The target is a glycosyltransferase from Pseudomonadota, possibly one domain of it.

Target sequence: MNIFQIFISDEGEKDVVFSPYLEMAINSVKSSIPHTSHHIYSHQELREWIQHEYGNEILQAFDKLIPYAFKADLARYLLLYKFGGWYFDISVRVLNGVNVGNDIDFITFFDMPLYSKVSYACNNAIIYSKAKSIILEDTINEVLKNIANENYGKSVLAPTGPICLGKFVAKHTEKLNIHTGLFTELTPSYPNKNRGFVLDNGILFALHKPGNIGGDLTQLGAKGTNNYGELYRVRNIYNKNIHLPNDLILNYNI

Starting nanobody, the first parent, with residues numbered sequentially along the chain: QVQLVESGGGLVRPGGSLRLSCAASGSTASIDAMGWYRQAPGKQRELVARITYGGSTNYADSVKGRFTISRDNAKNAVYLQMNSLKPEDTAVYYCNAEPSFPGRPSYWGQGTQVTVSS

This is the structural model for those sequences.
Amino acid sequence: MNIFQIFISDEGEKDVVFSPYLEMAINSVKSSIPHTSHHIYSHQELREWIQHEYGNEILQAFDKLIPYAFKADLARYLLLYKFGGWYFDISVRVLNGVNVGNDIDFITFFDMPLYSKVSYACNNAIIYSKAKSIILEDTINEVLKNIANENYGKSVLAPTGPICLGKFVAKHTEKLNIHTGLFTELTPSYPNKNRGFVLDNGILFALHKPGNIGGDLTQLGAKGTNNYGELYRVRNIYNKNIHLPNDLILNYNI
Amino acid sequence: QVQLVESGGGLVRPGGSLRLSCAASGSTASIDAMGWYRQAPGKQRELVARITYGGSTNYADSVKGRFTISRDNAKNAVYLQMNSLKPEDTAVYYCNAEPSFPGRPSYWGQGTQVTVSS
């Protein structure tokens, strides 16, 4: 069982120092989830791995994304597609362990419809997948098409995120053993609402970052990040100097 | 930075027991597997036992059933219980920690001598 996490910043891998909250969150994943390997990918390590594994055109698609959160979206799909296992955002605090049976193909969490404005969005902060999942293949190919065509979709969640993933989870629900939990507000009546991940058996699996810490990872002590919401609002999520084939898909010679 | 501090080596008779300890300090979120390697004079360094933060273990065939690795995540410490010691187990034992970041070199302790002799 592999565990993947991603941390993209300007400061490079050699000098990465996690805040006390991020230290605790990362350790909660490692202690709670049975695994044989745990990897945290930095920006440079992702670029090197993507080039080696998928070639220069996929690397250029990765580089064309400006928001670090969007780069991390594509990269988590690529990692899970290759190796299978778990992905966790570094800010997620896991509260309970889970053993994944050999018959389970995919684990995801329904995103909050009142905020996503669609019925099918799946939060991508936590994903379990078998290797070579058709859900991830379809998701990656849609992301690559969005990048090649500089498509913004209808919201910030559409180009690489929960709307894109959730579309293909929904597409394959009849053919795969998919366990879909719920990403929900635990304290909706308070200004700093807490959000959590509830498994399809009703267990509170994990907490999203503390509800009183909104926004990006900067408030958790991360440095050298960027704000994907702002970049989307000003229509600056794609590097216009990188040009890709219109029909770019995940098809390396394997 | 991660620093590893080893203890518990020494001289024992064949059939005796030793317990090695290794404590990690610094930012430990960026490491996962910890364990022990050993190096006898004139030989290459070899894996003895490895344990992930989540408790998955791996042992060298030569020590299976005699050595037990364990971990205390609250103390960031790993322990090697060595039972039924043989003269062939004589080596310098090094604590090792594997970084979670791909491509980074492992962290190593300074080593502790284990000598099994009559």
């Amino acid at each position: 069982m592999n565990i993947f996490q991603i941390f993209i910043s300007d400061e490079g891998e050699k000098d990465v120092v996690f805040s006390p909250y991020l230290e605790m969150a990362i350790n909660s994943v490692k202690s709670s989830i049975p695994h044989t390997s745990h990897h945290i990918y930095s920006h440079q390590e992702l670029r090197e791995w993507i080039q080696h594994e998928y070639g220069n055109e996929i690397l250029q698609a990765f580089d064309k994304l400006i928001p670090y959160a969007f780069k991390a979206d594509l990269a988590r799909y690529l990692l899970l597609y290759k190796f299978g296992g778990w992905y966790f955002d570094i800010s997620v605090r896991v509260l309970n362990g889970v053993n994944v049976g050999n018959d389970i193909d995919f684990i995801t969490f329904f995103d909050m419809p009142l905020y996503s404005k669609v019925s099918y969005a799946c939060n991508n902060a936590i994903i379990y997948s078998k290797a070579k999942s058709i859900i991830l293949e379809d998701t990656i190919n849609e992301v690559l098409k969005n990048i090649a065509n500089e498509n913004y979709g209808k919201s910030v969640l559409a180009p690489t995120g929960p709307i894109c993933l959730g579309k293909f989870v929904a597409k394959h629900t009849e053919k795969l053993n998919i366990h879909t939990g719920l990403f929900t507000e635990l304290t909706p009546s308070y200004p700093n609402k807490n959000r959590g991940f509830v498994l399809d058996n009703g267990i509170l699996f994990a907490l999203h970052k503390p509800g009183n810490i909104g926004g990006d990872l900067t408030q958790l002590g991360a440095k050298g990040t960027n704000n994907y919401g702002e970049l989307y609002r000003v229509r600056n999520i794609y590097n216009k100097n990188i040009h890709l084939p219109n029909d770019l898909i995940l098809n390396y010679n394997i | 930075q991660v620093q590893l501090v080893e203890s518990g080596g020494g001289l024992v008779r064949p059939g005796g027991s030793l317990r090695l300890s290794c404590a990690a300090s610094g930012s430990t979120a960026s490491i996962d597997a910890m364990g022990w390697y050993r190096q006898a004079p004139g030989k290459q360094r070899e894996l003895v036992a490895r344990i992930t933060y989540g408790g998955s273990t791996n042992y060298a065939d030569s020590v299976k059933g005699r050595f037990t690795i364990s971990r205390d995540n609250a103390k960031n410490a790993v322990y090697l219980q060595m039972n039924s010691l043989k003269p062939e187990d004589t080596a310098v034992y090094y604590c090792n920690a594997e970084p979670s970041f791909p491509g980074r070199p492992s962290y190593w302790g300074q080593g502790t001598q284990v000598t099994v002799s009559s």

Every structure, contact and statement about binding below comes from computation, not from an experiment.

## Candidate 1: Ile31 to Gln

The change swaps a greasy CDR1 side chain for a polar one of similar length. In the parent, the binder's Ile31 hydrogen-bonds through its backbone to the target's Lys30. The candidate comes out far behind in the prediction, and the parent stays. No trustworthy placement emerges for Gln31. The listed contact belongs to the backbone, so it does not explain why the side chain matters so much.

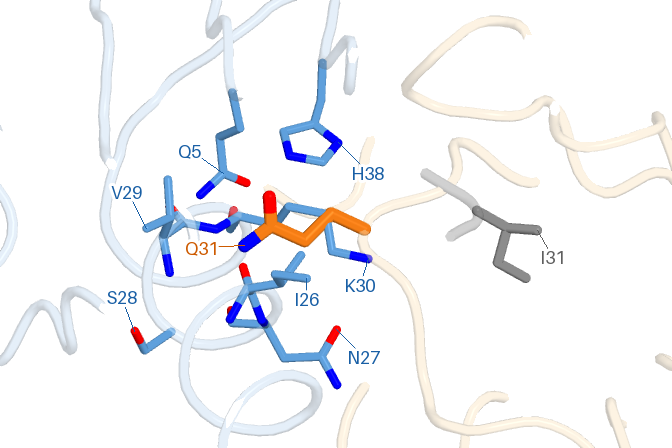
The Ile31 to Gln change, with the old side chain gray, the new one orange and target residues including Lys30, Asn27 and His38 blue. Only one of the repeated predictions is pictured each time, with dashes for its possible hydrogen bonds; some don't hold up in repeat predictions, and the text doesn't count them.

## Candidate 2: Arg104 to Tyr

Arg104 sits in CDR3, where its side chain forms a salt bridge with the target's Glu13 and also hydrogen-bonds to that residue's backbone. Tyr brings an aromatic ring and no charge. By the score this candidate is far inferior, so the parent is kept. The model cannot place Tyr104 reliably. A likely reason is that a neutral ring cannot replace the positive charge facing Glu13.

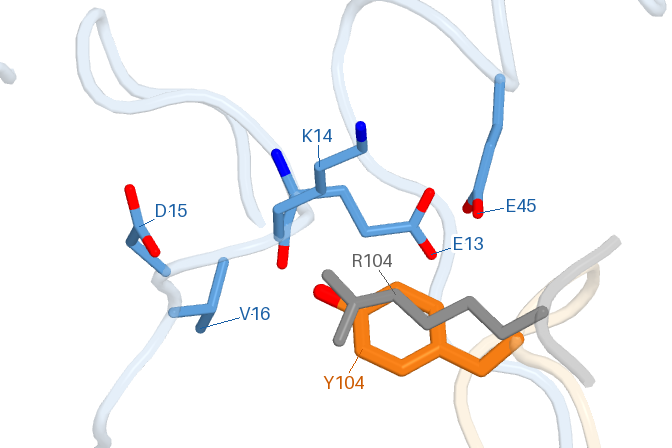
The Arg104 to Tyr change, with target residues Glu13, Lys14, Asp15, Val16 and Glu45.

## Candidate 3: Ser100 to Tyr and Arg104 to Lys

Both changes fall in CDR3. Ser100 hydrogen-bonds to the target's His38, packs against His38 and Ile40, and pairs backbone to backbone with Ile40. Arg104 holds Glu13 as before. Predicted affinity falls sharply, and the parent remains. Neither new side chain has a dependable position. Lys keeps the positive charge, so the bulk of Tyr where a small Ser fitted may be the larger problem, though the pair does not separate the two effects.

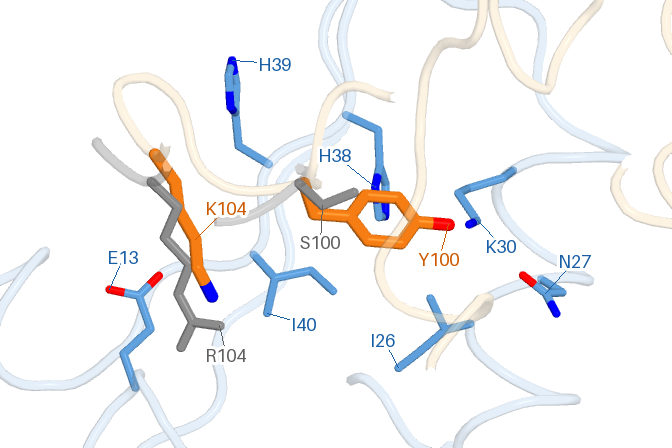
The Ser100 to Tyr and Arg104 to Lys changes, with target residues including Glu13, His38 and Ile40.

## Candidate 4: Ser27 to Tyr and Pro102 to Glu

Ser27, in CDR1, hydrogen-bonds to the target's Glu23. Pro102, in CDR3, rests against His39 and Tyr41. The calculation strongly disfavors the double change, and the parent carries on. The contacts of Tyr27 and Glu102 cannot be read with confidence. One plausible drawback is the new negative charge of Glu102, since this side of the target already carries acidic residues such as Glu13 and Glu45.

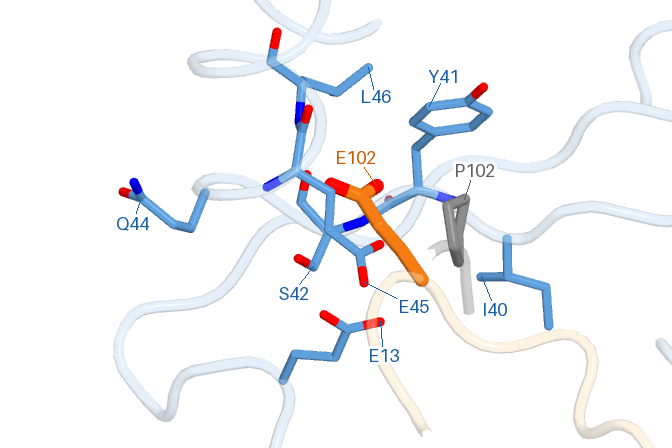
The Pro102 to Glu change, with target residues including Glu13, Tyr41 and Glu45.

## Candidate 5: Ser27 to Phe

Here Ser27 changes alone, again putting its hydrogen bond to the target's Glu23 at stake. Phe is large, aromatic and unable to form a side-chain hydrogen bond. The candidate ranks far behind the parent, which is retained. Phe27 has no well-defined pose. The probable cause is a greasy ring set beside a charged Glu that previously had a polar partner.

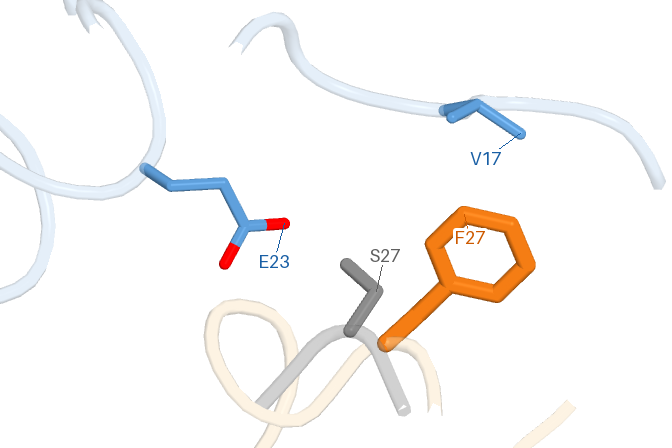
The Ser27 to Phe change, with target residues Val17 and Glu23.

## Candidate 6: Ser30 to Ile and Gly54 to Asp

Ser30, in CDR1, has no lasting contact with the target. Gly54, in CDR2, pairs backbone to backbone with the target's Lys30. Together the changes come out ahead in the prediction, and this candidate becomes the parent. Ile30 now packs against Phe18, and Asp54 against His35. Nearby, the binder's Asp32 shifts its hydrogen bond from His35 to the backbone of His38, while Tyr53 gains His35 and loses Asn27. A greasy side chain meeting Phe18 probably helps, but the share due to each change is unknown.

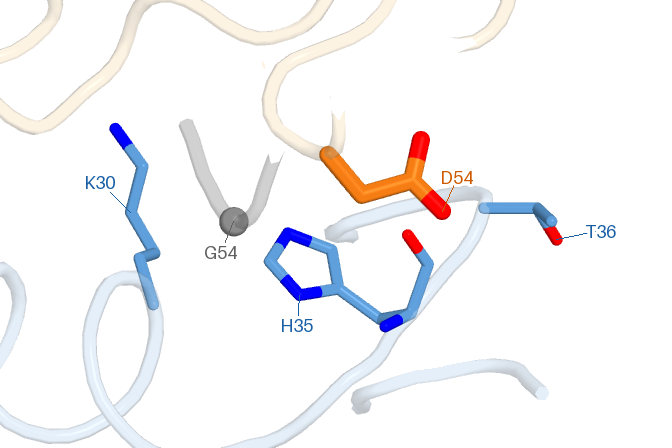
The Gly54 to Asp change, with target residues Lys30, His35 and Thr36.

## Candidate 7: Ile30 to Leu

This change only reshapes the greasy CDR1 side chain that packs on the target's Phe18. Leu has the same size and the same lack of polarity. The candidate is superior by the score and takes over as parent. Leu30 still lies against Phe18, so the listed contacts do not account for the gain; a better fit of the differently branched side chain is only a possibility.

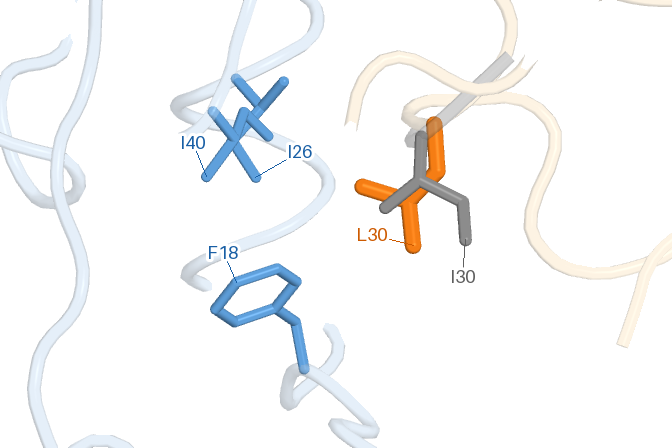
The Ile30 to Leu change, with target residues Phe18, Ile26 and Ile40.

## Candidate 8: Pro102 to Leu and Arg104 to Asn

In this parent, Pro102 still packs on the target's His39 and Tyr41. Arg104 hydrogen-bonds to the backbone of Glu13 and now has its salt bridge with Glu45. Predicted affinity drops steeply once both are changed, and the parent is unchanged. Neither Leu102 nor Asn104 settles convincingly. Asn is shorter and uncharged, so losing the attraction to the acidic residues is a reasonable suspect, with Leu102's part unresolved.

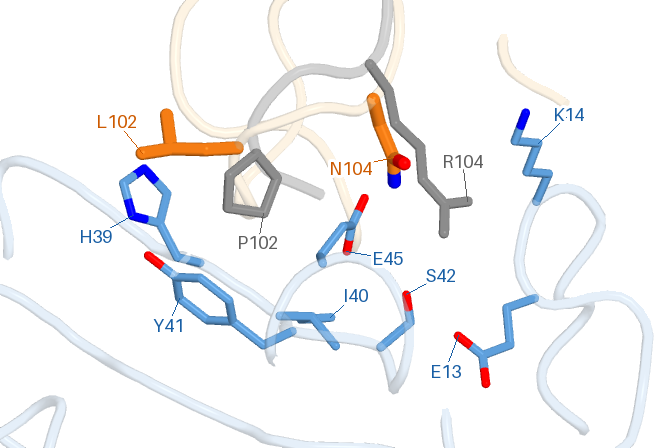
The Pro102 to Leu and Arg104 to Asn changes, with target residues including Glu13, His39, Tyr41 and Glu45.

## Candidate 9: Leu30 to Ile and Tyr53 to Trp

The first change restores the earlier Ile beside the target's Phe18. The second enlarges Tyr53, a CDR2 residue packed against Lys30, Ser31 and His35. The pair is heavily disfavored by the calculation, leaving the parent in place. Both new side chains lack a reliable pose. Ile30 was tolerated before, in candidate 6, so the extra bulk of Trp53 is the likelier burden.

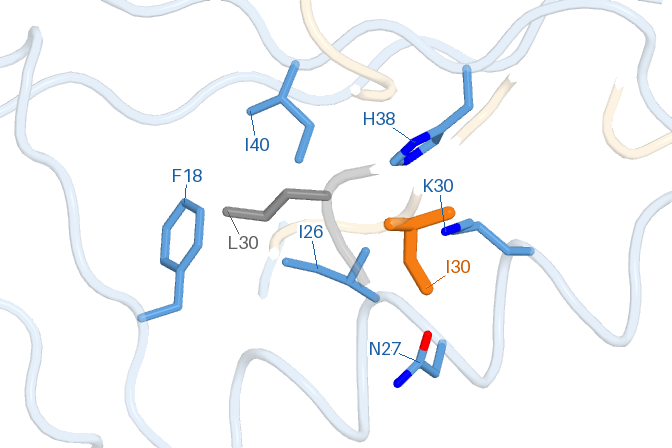
The Leu30 to Ile change, with target residues including Phe18, Ile26 and Ile40.

## Candidate 10: Leu30 to Val and Ser100 to Asp

Val trims the side chain that covers the target's Phe18. Asp adds charge at Ser100, which hydrogen-bonds to His38 and pairs with the backbone of Ile40. The result is far inferior to the parent by the score, and the parent continues. No clear contacts can be assigned to Val30 or Asp100. A charge placed next to greasy Ile40 may be costly, but the smaller Val could also contribute.

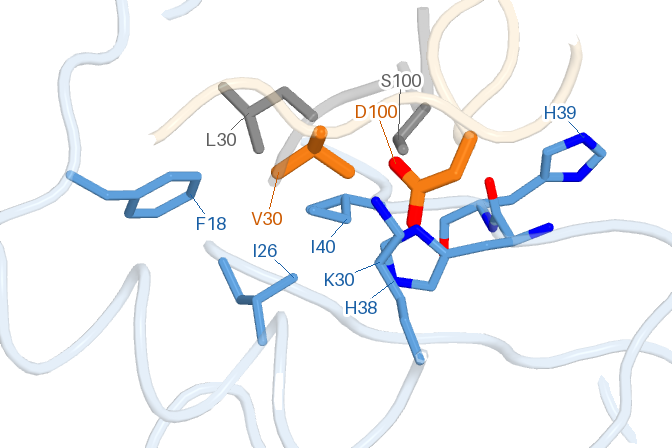
The Ser100 to Asp and Leu30 to Val changes, with target residues including Phe18, His38 and Ile40.

## Candidate 11: Pro102 to Lys and Gly103 to Arg

These neighboring CDR3 changes add two positive charges. Pro102 packs on the target's His39 and Tyr41, whereas Gly103 makes no stable contact. Predicted affinity rises, and the candidate becomes the parent. Lys102 hydrogen-bonds to the backbone of His38 and packs on His39. Arg103 forms salt bridges with Glu13 and Glu48 and also lies against Gln44 and Glu45. Arg104 gives up its salt bridge with Glu45 but gains a hydrogen bond to the backbone of Val16. Positive charge meeting an acidic patch is the natural explanation, though the two changes are not tested apart.

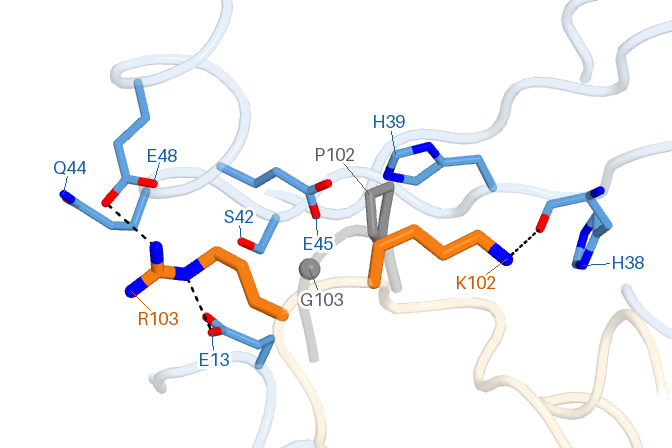
The Pro102 to Lys and Gly103 to Arg changes, with target residues including Glu13, His39, Glu45 and Glu48.

## Candidate 12: Asp54 to Thr and Ser100 to Gln

Asp54 now pairs backbone to backbone with the target's His35 and packs on His35 and Thr36. Ser100 keeps its contacts with His38 and Ile40. With both replaced, the candidate trails the parent by a wide margin in the prediction, and the parent holds. The model is unsure of both new residues. Thr removes a negative charge and Gln adds length at a position held by a small residue; either could be harmful.

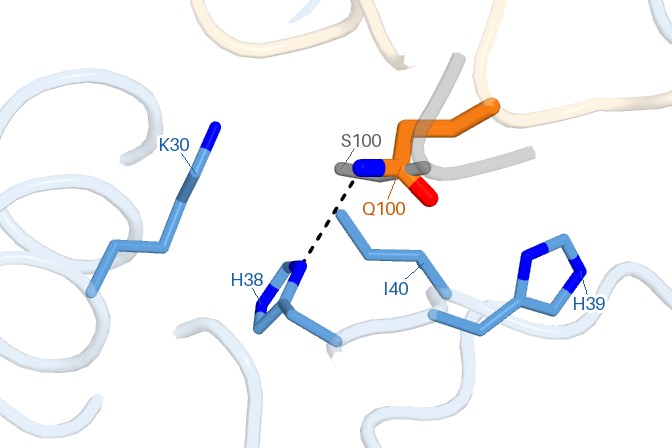
The Ser100 to Gln change, with target residues Lys30, His38, His39 and Ile40.

## Candidate 13: Asp32 to Tyr and Tyr53 to Ile

Asp32, in CDR1, packs on the target's Ser37 and His38 and hydrogen-bonds to the backbone of His38. Tyr53 covers Lys30, Ser31 and His35. The calculation places this double change far below the parent, which stays. Neither replacement has a credible pose. Tyr32 lacks the acid's charge and is much larger, while Ile53 lacks an aromatic ring, so both losses may count.

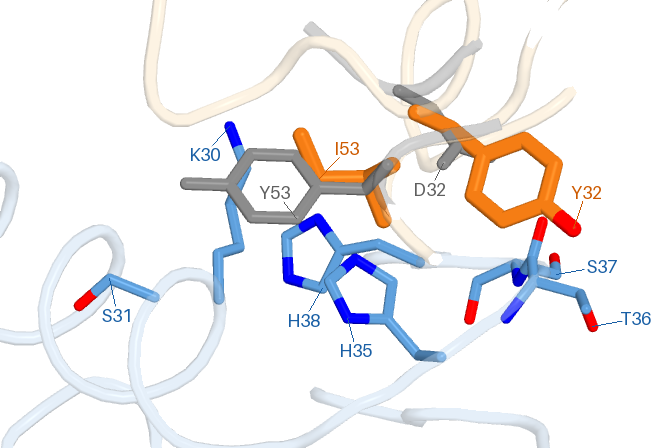
The Tyr53 to Ile and Asp32 to Tyr changes, with target residues including Lys30, His35 and His38.

## Candidate 14: Asp32 to Asn and Tyr53 to Gly

The same two positions change again. Asn nearly matches Asp in size but carries no charge; Gly removes the Tyr53 side chain that packs on the target's Lys30, Ser31 and His35. Predicted affinity again falls greatly, and the parent is kept. The new residues cannot be placed with confidence. Losing the whole aromatic side chain is probably damaging, while the effect of Asn32 remains hidden.

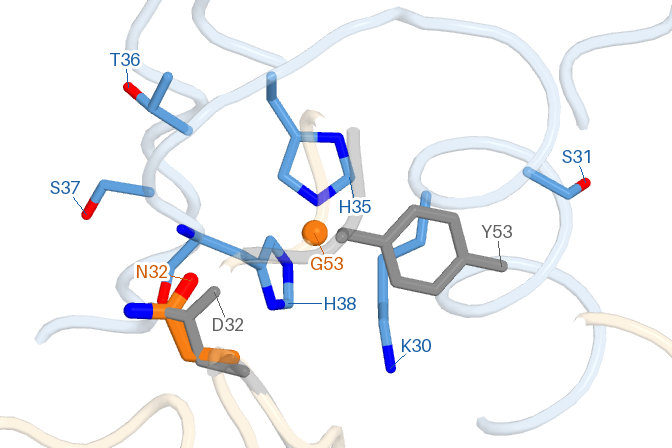
The Tyr53 to Gly and Asp32 to Asn changes, with target residues including Lys30, His35 and His38.

## Candidate 15: Asp54 to Gln

This single change replaces the acid that sits against the target's His35 and Thr36 with a longer, neutral side chain. It is far inferior by the score, so the parent survives. Gln54 does find partners: it hydrogen-bonds to the backbones of Lys30 and Ser31 and packs on Ile33, Pro34 and His35. Meanwhile Tyr53 loses His35 and Ser100 loses its packing on His38. The new contacts apparently do not make up for the missing charge and the disturbed neighbors.

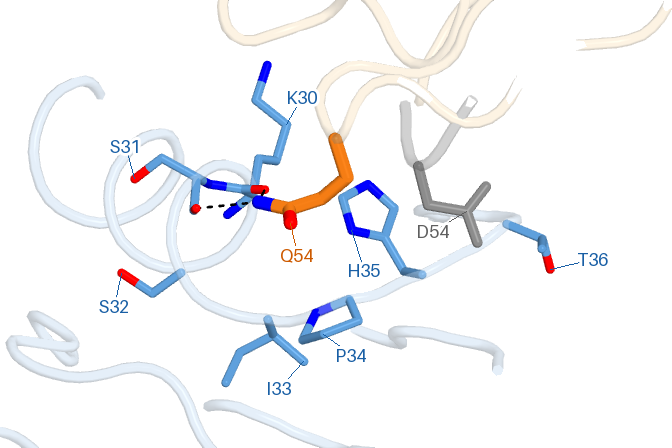
The Asp54 to Gln change, with target residues including Lys30, Ser31, Pro34 and His35.

## Candidate 16: Asp54 to Ala and Arg104 to Asn

Ala cuts Asp54 back to a small, neutral stub. Asn shortens Arg104, whose side chain hydrogen-bonds to the backbones of the target's Glu13 and Val16. The candidate is strongly disfavored, and the parent stands. Ala54 keeps only a backbone pairing with Lys30, and Asn104 merely packs on Glu13. Tyr53 and Ser100 lose the same packing as in candidate 15. Fewer polar contacts fit the decline, without showing which change weighs more.

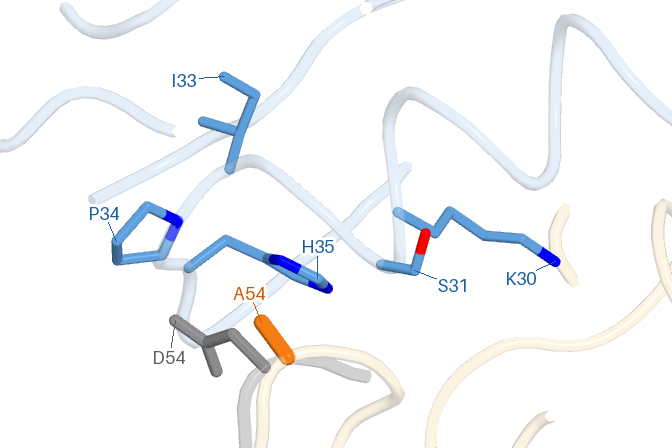
The Asp54 to Ala change, with target residues Lys30, Ser31, Ile33, Pro34 and His35.

## Candidate 17: Asp54 to Gln and Arg103 to Asn

Gln54 returns, now alongside the loss of Arg103, which bridges the target's Glu13 and Glu48. The double change finishes far behind the parent in the prediction and is not carried forward. Gln54 hydrogen-bonds to the backbone of Ser31 and packs on Ile33 and Pro34. Asn103 hydrogen-bonds to Glu48 but has no salt bridge, and Ser27 loses Glu23. Gln54 already fared badly alone; the missing positive charge at 103 may add to the harm.

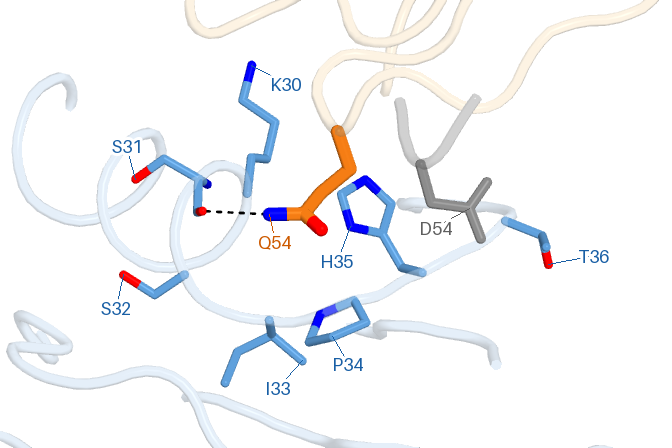
The Asp54 to Gln change, with target residues including Lys30, Ser31, Pro34 and His35.

## The best design and what the target favors

The best design is candidate 11, which ranks far ahead of the starting nanobody in the prediction. It carries Leu30, Asp54, Lys102 and Arg103.

Final sequence: QVQLVESGGGLVRPGGSLRLSCAASGSTALIDAMGWYRQAPGKQRELVARITYDGSTNYADSVKGRFTISRDNAKNAVYLQMNSLKPEDTAVYYCNAEPSFKRRPSYWGQGTQVTVSS

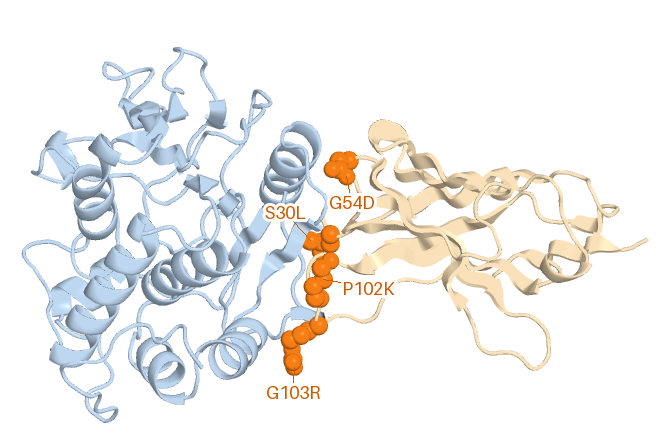
The whole final complex, with the target pale blue, the binder pale orange and the side chains that differ from the start as orange spheres.

The predictions favor a binder whose CDR3 brings positive charge to the target's acidic patch of Glu13, Glu45 and Glu48. Arg103 and Lys102 came in together, so their shares are unknown. Arg104 looks important: Tyr fails there alone, and Lys and Asn fail alongside other changes.

In CDR1, position 30 favors a greasy side chain against Phe18, with Leu ahead of Ile. Position 27 favors a small polar residue near Glu23, since Phe alone is heavily penalized. Ile31 is best left alone, at least against Gln, for reasons the contacts do not show.

In CDR2, Asp54 is favored beside His35 and Thr36; Gln fails alone, and Thr and Ala fail in pairs. Small Ser100, acidic Asp32 and aromatic Tyr53 also seem worth keeping, but more tentatively, because every replacement there was tested with a second change. The predictions advise against bulk or charge at 100, loss of charge at 54 and 104, and added negative charge near the acidic patch, the last resting on a single paired change.